# Nanobody variants against a muconolactone isomerase domain-containing protein

The target was a muconolactone isomerase domain-containing protein from Actinomycetota.

Target sequence: MEFLVLSERDLVNFSLADFEPYIPGETNTIRRLYGEGKVRNIWLRGDTRGVCFILEAQDAAEAQAIIDALPLAQAKMSSFQLIPLNPYGGFAQQQ

Starting nanobody, numbered sequentially rather than by an antibody scheme: QVQLQESGGGLVQPGGSLRLSCAASGFTFSTYEMNWVRQAPGEGREWVSSIMLNGRKKYYADSVKGRFTIARDNVKNTLYLLMDSLKSDDTAVYYCARTDNRRGVGSLDFDSWGQGTQVTVSS

Modelled complex:
Amino acid sequence: MEFLVLSERDLVNFSLADFEPYIPGETNTIRRLYGEGKVRNIWLRGDTRGVCFILEAQDAAEAQAIIDALPLAQAKMSSFQLIPLNPYGGFAQQQ
Amino acid sequence: QVQLQESGGGLVQPGGSLRLSCAASGFTFSTYEMNWVRQAPGEGREWVSSIMLNGRKKYYADSVKGRFTIARDNVKNTLYLLMDSLKSDDTAVYYCARTDNRRGVGSLDFDSWGQGTQVTVSS
Repeated sequence: MEFLVLSERDLVNFSLADFEPYIPGETNTIRRLYGEGKVRNIWLRGDTRGVCFILEAQDAAEAQAIIDALPLAQAKMSSFQLIPLNPYGGFAQQQ
Repeated sequence: QVQLQESGGGLVQPGGSLRLSCAASGFTFSTYEMNWVRQAPGEGREWVSSIMLNGRKKYYADSVKGRFTIARDNVKNTLYLLMDSLKSDDTAVYYCARTDNRRGVGSLDFDSWGQGTQVTVSS
């Protein structure tokens, strides 16, 4: 199954400088997940400080476990929204 | 070449106002988070404000919140800082800085800087 993940940094409770020690670990974890085929596509969000990525997982429980293992999730310094995706069927219709 | 050029600095009295501008060229301005950073005499650089790509989400240091407004014009490739209620503590060189997003992250990782514009607040 594919999931859309939206993240946003908590800049109410944390300063920008507070994130710096976590950035290498976050980057390395995302790199590993990409190499394992669990993260498909990832982008920096242009609307807020966070990322948007496509996550491959068996189910929502596995998807949530992967997110919870991210350094910024463990530190409770980012919020994450997990949205399950279904295939878009509209292109398969004929007139 | 990435170029950032600040203007609009000057001498003002406490409580006064200034508007800083930063002209950007040599890159796609609309795809970068942009920042204002200042440096007072004999001090390190202090982050002041940031603005996201579409200009809606804005961030401010506590020392300037409610007094400064960041804005951008993605058609004119220009970043602004409107400074109101200026205090002597706001005296500094103000730099326009581009967030480095080529390596994916770093909230304090700026890859390009302007030359700076001097703001002096004195009675």

All structures and outcomes described here were computed, and none was measured in an experiment.

## Tyr59 and the middle of CDR3

The predicted outcome of Y59D for engagement of the target was a large loss. In the starting design, which served as the reference, Tyr59 of CDR2 lay against target Leu11 and Arg49 and hydrogen-bonded to target Thr48 and the Arg49 backbone. The mutant could not be placed reliably on the target. Aspartate might seem a good partner for arginine, but it probably lacked the reach and the broad ring needed to replace tyrosine.

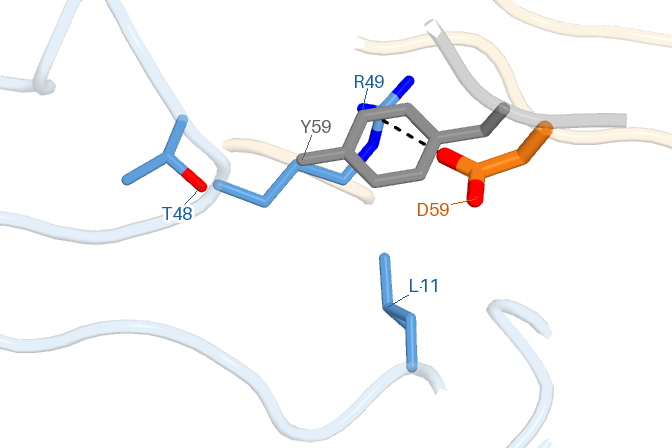
Y59D is shown with target Leu11, Thr48 and Arg49, with the old side chain in gray, the new one in orange and target residues in blue. Each close-up shows one of several predicted models, with close polar atoms joined by dashes; the text counts only contacts that most of the models share.

For the G106N mutant, modelled binding was about level with the reference. Gly106 in CDR3 had only grazed target Glu20. Asn106 rested on target Arg49, hydrogen-bonded to the backbone of target Gly50 and used its own backbone to bond to target Arg9. These added contacts brought no evident benefit, and the edit was set aside.

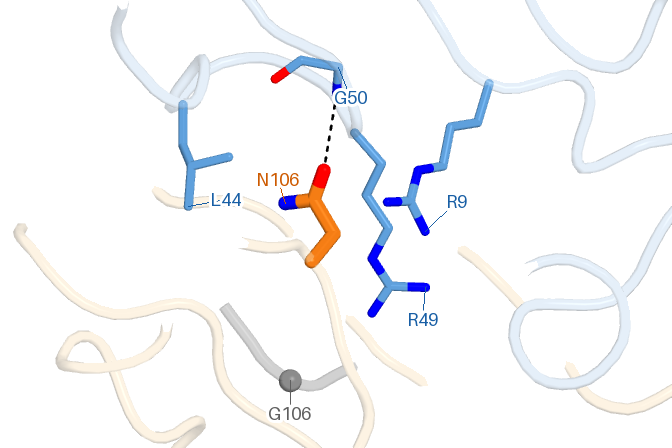
G106N is shown with target Arg9, Leu44, Arg49 and Gly50, with the old binder laid onto the new pose.

Relative to the reference, Y59R/S107G made the predicted interaction much weaker. The edits removed the binder's Tyr59 ring and the CDR3 Ser107 hydroxyl, which had bonded to target Glu20, and no dependable pose emerged. A positive charge beside target Arg49 may have been unfavorable, and glycine may have loosened the loop, but the two effects could not be separated.

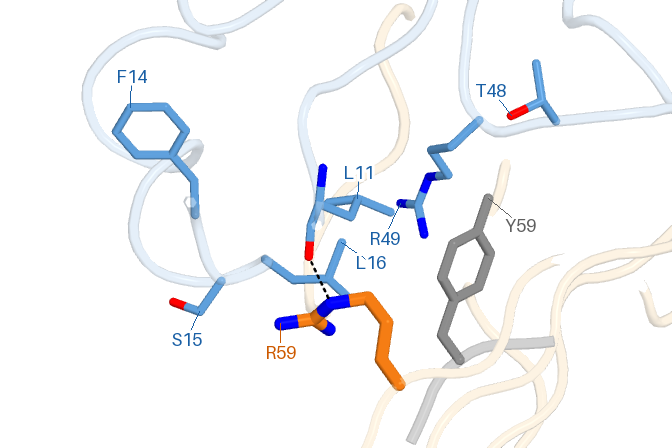
Y59R is shown with target Leu11, Phe14, Ser15, Leu16, Thr48 and Arg49.

For V105L, the prediction was greatly enhanced binding. Val105 in CDR3 had packed against target Ile23. Leu105 kept that contact, extended to Glu26 on the same target helix and formed a backbone hydrogen bond to target Arg9. Binder Ser107 also gained a bond to Arg9, while binder Arg103 settled against target Leu44, close to the like charge of target Arg49. The longer hydrophobic side chain appeared to seat the whole loop better. This mutant became the reference.

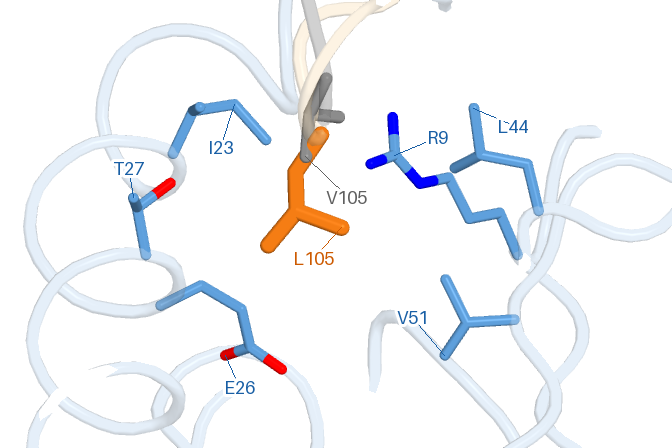
V105L is shown with target Arg9, Ile23, Glu26, Thr27, Leu44 and Val51.

## CDR2 and CDR1 beside target Gly46 and Arg49

The computed effect of L53D on engagement was a loss. Like Leu53 before it, Asp53 in CDR2 lay against target Gly46 and shared a backbone-to-backbone hydrogen bond with it. Nearby, however, binder Ser50 lost its hydrogen bond to target Arg49. A carboxylate may have been costly to shield from water here, particularly near target Asp47. Leu53 was retained.

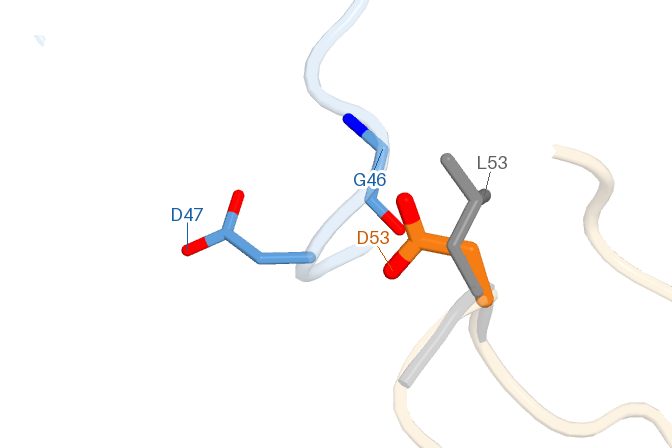
L53D is shown with target Gly46 and Asp47.

Predicted binding of the N35M mutant fell far below the reference. Asn35 in CDR1 had made only glancing contact with target Arg49, and Met35 made no persistent contact. The contacts shifted in CDR3: Arg103 moved away from target Leu44 and Arg49, and Leu105 left target Ile23, although the Gly106 backbone gained bonds to target Arg9 and Arg49. This suggested that the small, polar Asn35 helped support the shape of CDR3, and it was kept.

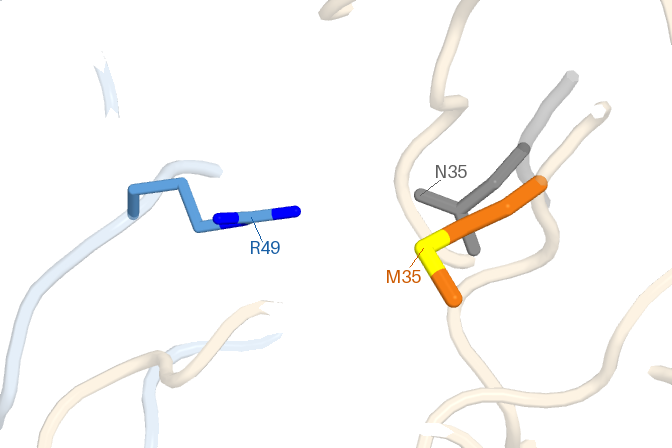
N35M is shown with target Arg49.

## CDR3 along the target helix and Leu44

Compared with the reference, G104A weakened the modelled interaction. Binder Gly104 had brushed target Leu44, whereas Ala104 held no steady contact. Its neighbor Leu105 lost both its backbone bond to target Arg9 and its packing against target Ile23 and Glu26. Glycine allows backbone angles that other residues disfavor, so even an added methyl group may have bent the loop out of position. The edit was dropped.

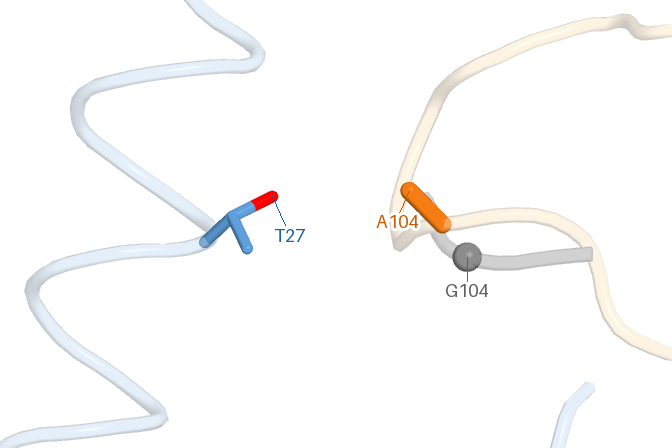
G104A is shown with target Thr27.

R103W was predicted to reduce binding. Binder Arg103 had leaned on target Leu44 while sitting near the positive charge of target Arg49. Tryptophan removed that charge pairing but found no lasting contact of its own. Binder Met52 gained packing against Arg49, but binder Lys57 lost target Thr48, Leu105 lost target Ile23, and Ser107 lost a backbone bond to target Arg49. The rigid ring probably fitted less well than the flexible arginine chain, which stayed.

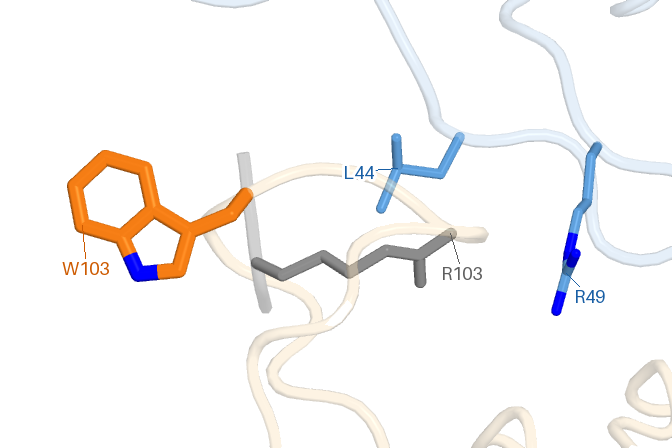
R103W is shown with target Leu44 and Arg49.

The predicted outcome of G106N, this time in the presence of Leu105, was an improvement. Binder Gly106 had lightly touched target Glu20 and Ile23. Asn106 hydrogen-bonded to Glu20, while the backbone of binder Ser107 gave up bonds to target Glu20 and Arg49. An amide is a good donor to a carboxylate, and the earlier neutral result suggested that its value depended on how Leu105 positioned the loop. The V105L/G106N mutant became the reference.

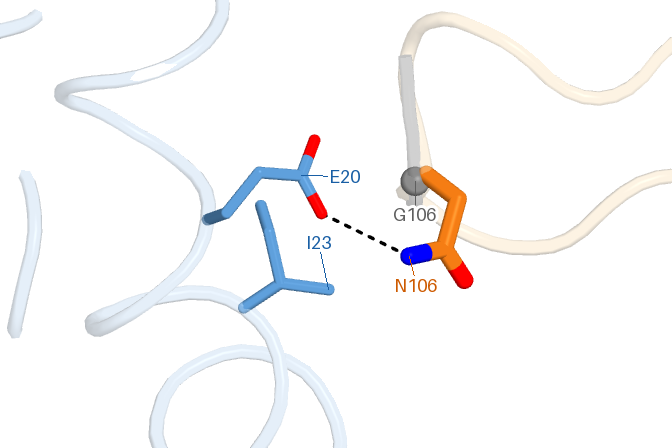
G106N is shown with target Glu20 and Ile23.

For G104A/L105K, computed binding showed a large loss against the reference. Binder Ala104 now packed against target Leu44, while binder Arg103 withdrew from target Leu44 and Arg49. Lys105 kept the contact with target Ile23, but lacked leucine's packing against target Glu26 and its backbone bond to target Arg9. Binder Ser107 also lost its bond to Arg9. A charge may have suited this partly hydrophobic patch poorly, though G104A had already been harmful alone. Neither edit was kept.

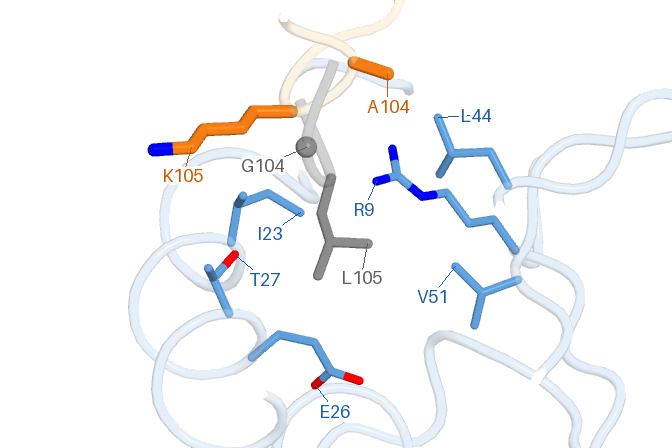
G104A/L105K is shown with target Arg9, Ile23, Glu26, Thr27, Leu44 and Val51.

## Position 56 of CDR2

R56K left the predicted interaction about as strong as in the reference. Neither arginine nor lysine at this binder position made sustained contact with the target. The edit preserved a long, positively charged side chain, which probably explained the lack of effect. Arg56 remained.

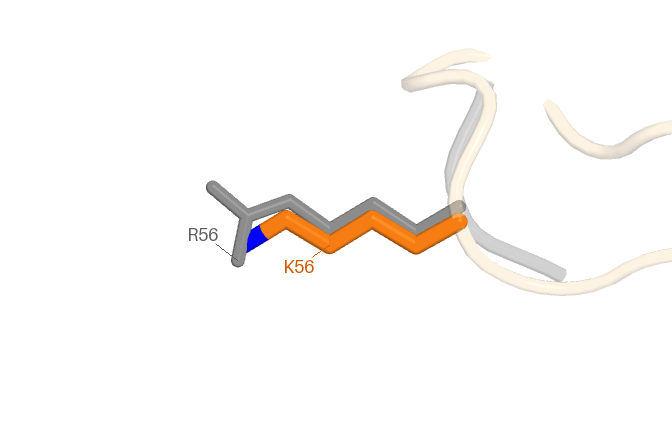
R56K is shown, with no target residue close enough to be drawn.

## The loops around target Arg9 and Arg49

For G104V/S107K, the prediction was sharply reduced binding. Binder Val104 skimmed target Ile23 and Thr27, where glycine had skimmed Leu44. Binder Ser107 had bonded to target Arg9 and rested on target Leu16, whereas Lys107 lay against target Glu20. Framework Trp47 also lost Leu16, binder Leu105 lost its backbone bond to Arg9, and binder Arg103 moved away from target Arg49. A branched residue replacing glycine, a positive charge near the target's arginines, or both could have displaced the loop. The reference was unchanged.

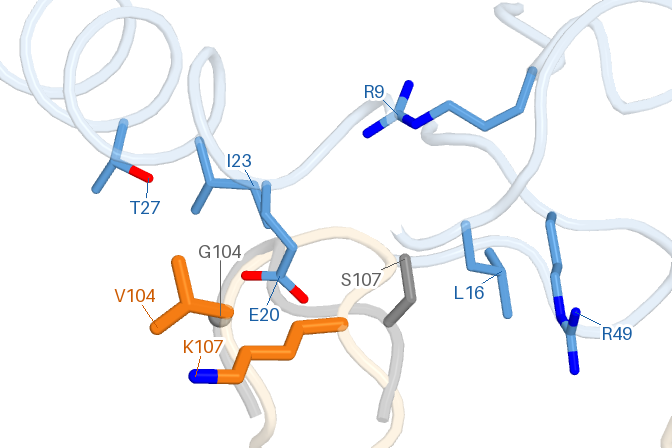
G104V/S107K is shown with target Arg9, Leu16, Glu20, Ile23, Thr27 and Arg49.

The modelled consequence of E33W for engagement was a large loss. Glu33 in CDR1 had formed a salt bridge with target Arg49, and with tryptophan there the complex had no trustworthy pose. The likely causes were the missing negative charge and the added bulk beside an arginine that binder Ser50 and Tyr59 also contacted. Glu33 was retained.

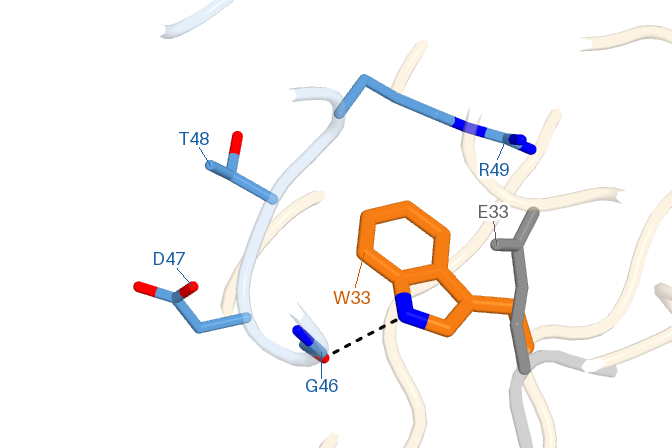
E33W is shown with target Gly46, Asp47, Thr48 and Arg49.

Predicted binding of the N101R/S107L mutant showed a gain over the reference. In CDR3, Arg101 only grazed target Leu44, as Asn101 had. Leu107 exchanged serine's hydrogen bond to target Arg9 and contact with target Leu16 for packing against target Arg9 and Arg49. Binder Arg103 no longer sat close to Arg49, and binder Asn106 lost its bond to target Glu20. Arginine has a long hydrocarbon stem that leucine can cover, a plausible source of the gain, but neither edit was tested alone. Both were carried into the new reference.

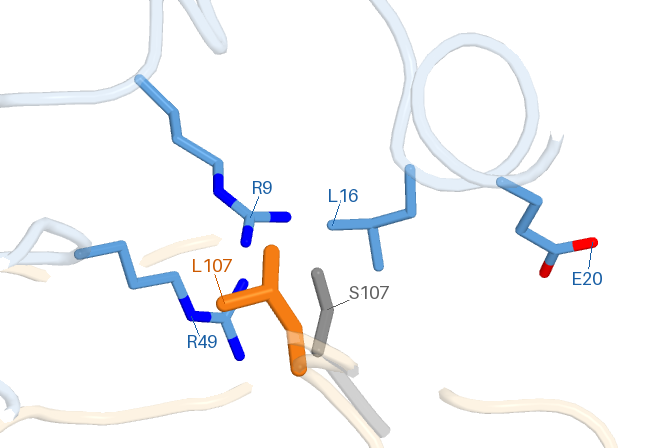
S107L is shown with target Arg9, Leu16, Glu20 and Arg49.

Relative to that reference, Y59D/L108F made the computed interaction far weaker. Binder Asp59 formed a salt bridge with target Arg49, replacing tyrosine's packing and hydrogen bonds across target Leu11, Thr48 and Arg49. Phe108 in CDR3 lay against target Leu16, as leucine had, and binder Leu107 joined it there. Binder Lys57 lost its salt bridge to target Glu8, and binder Arg103 again approached Arg49. Since Y59D alone had been very damaging, it was the likelier cause, and the effect of Phe108 remained unresolved. Both edits were dropped.

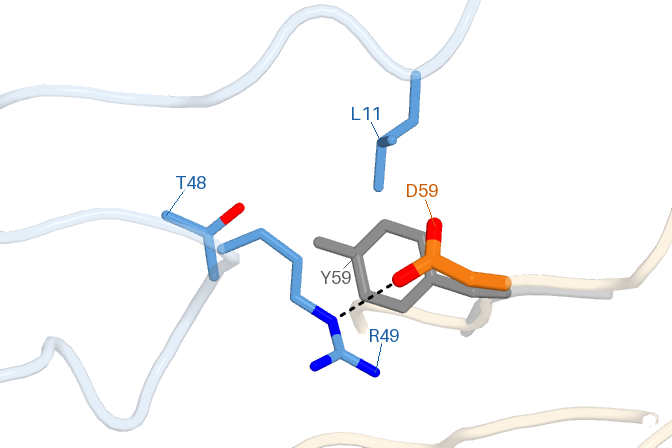
Y59D is shown with target Leu11, Thr48 and Arg49.

K57F/L107G was predicted to reduce binding greatly. Lys57 in CDR2 had paired with target Glu8 and rested on target Thr48, while binder Leu107 had covered target Arg9 and Arg49. Phenylalanine could not supply the charge, and glycine had no side chain to pack. The mutant's placement was too uncertain to read contacts from, so the loss could not be assigned to either edit. Neither was kept.

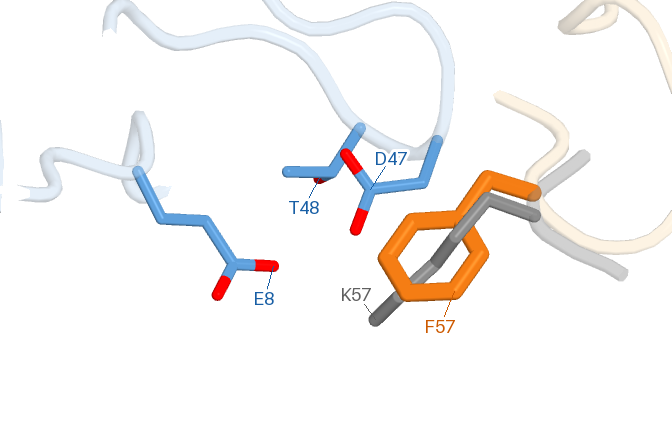
K57F is shown with target Glu8, Asp47 and Thr48.

## The whole interface

The best design was N101R/V105L/G106N/S107L. It ranked far above the start in predicted binding, and its interface was modelled with confidence.

Final sequence: QVQLQESGGGLVQPGGSLRLSCAASGFTFSTYEMNWVRQAPGEGREWVSSIMLNGRKKYYADSVKGRFTIARDNVKNTLYLLMDSLKSDDTAVYYCARTDRRRGLNLLDFDSWGQGTQVTVSS

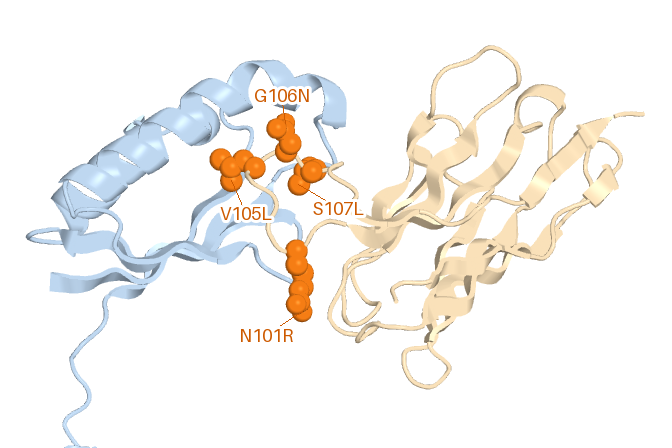
The final complex is shown with the target in pale blue, the binder in pale orange and the side chains that differ from the start as orange spheres.

The predictions favored a binder that surrounded target Arg49 with an acid at position 33, a hydroxyl at 50 and tyrosine at 59. In CDR2, Met52 and Leu53 covered the target loop from Gly46 to Thr48, and Lys57 supplied a positive charge for target Glu8.

In CDR3, they favored leucine at 105 against the target helix at Ile23, Glu26 and Thr27, supported by glycine at 104 and by Arg103 on target Leu44. Asparagine at 106 helped once Leu105 was present, although its bond to target Glu20 did not persist. Leucine at 107, introduced together with Arg101, packed against target Arg9 and Arg49, while binder Leu108 and Trp47 covered target Leu16.

The predictions disfavored charged replacements for binder Tyr59, aspartate at 53, tryptophan at 33 or 103, methionine at 35 and added bulk at 104. Positions 35 and 104 hardly met the target, yet the models favored keeping them small, probably because they held CDR3 in place.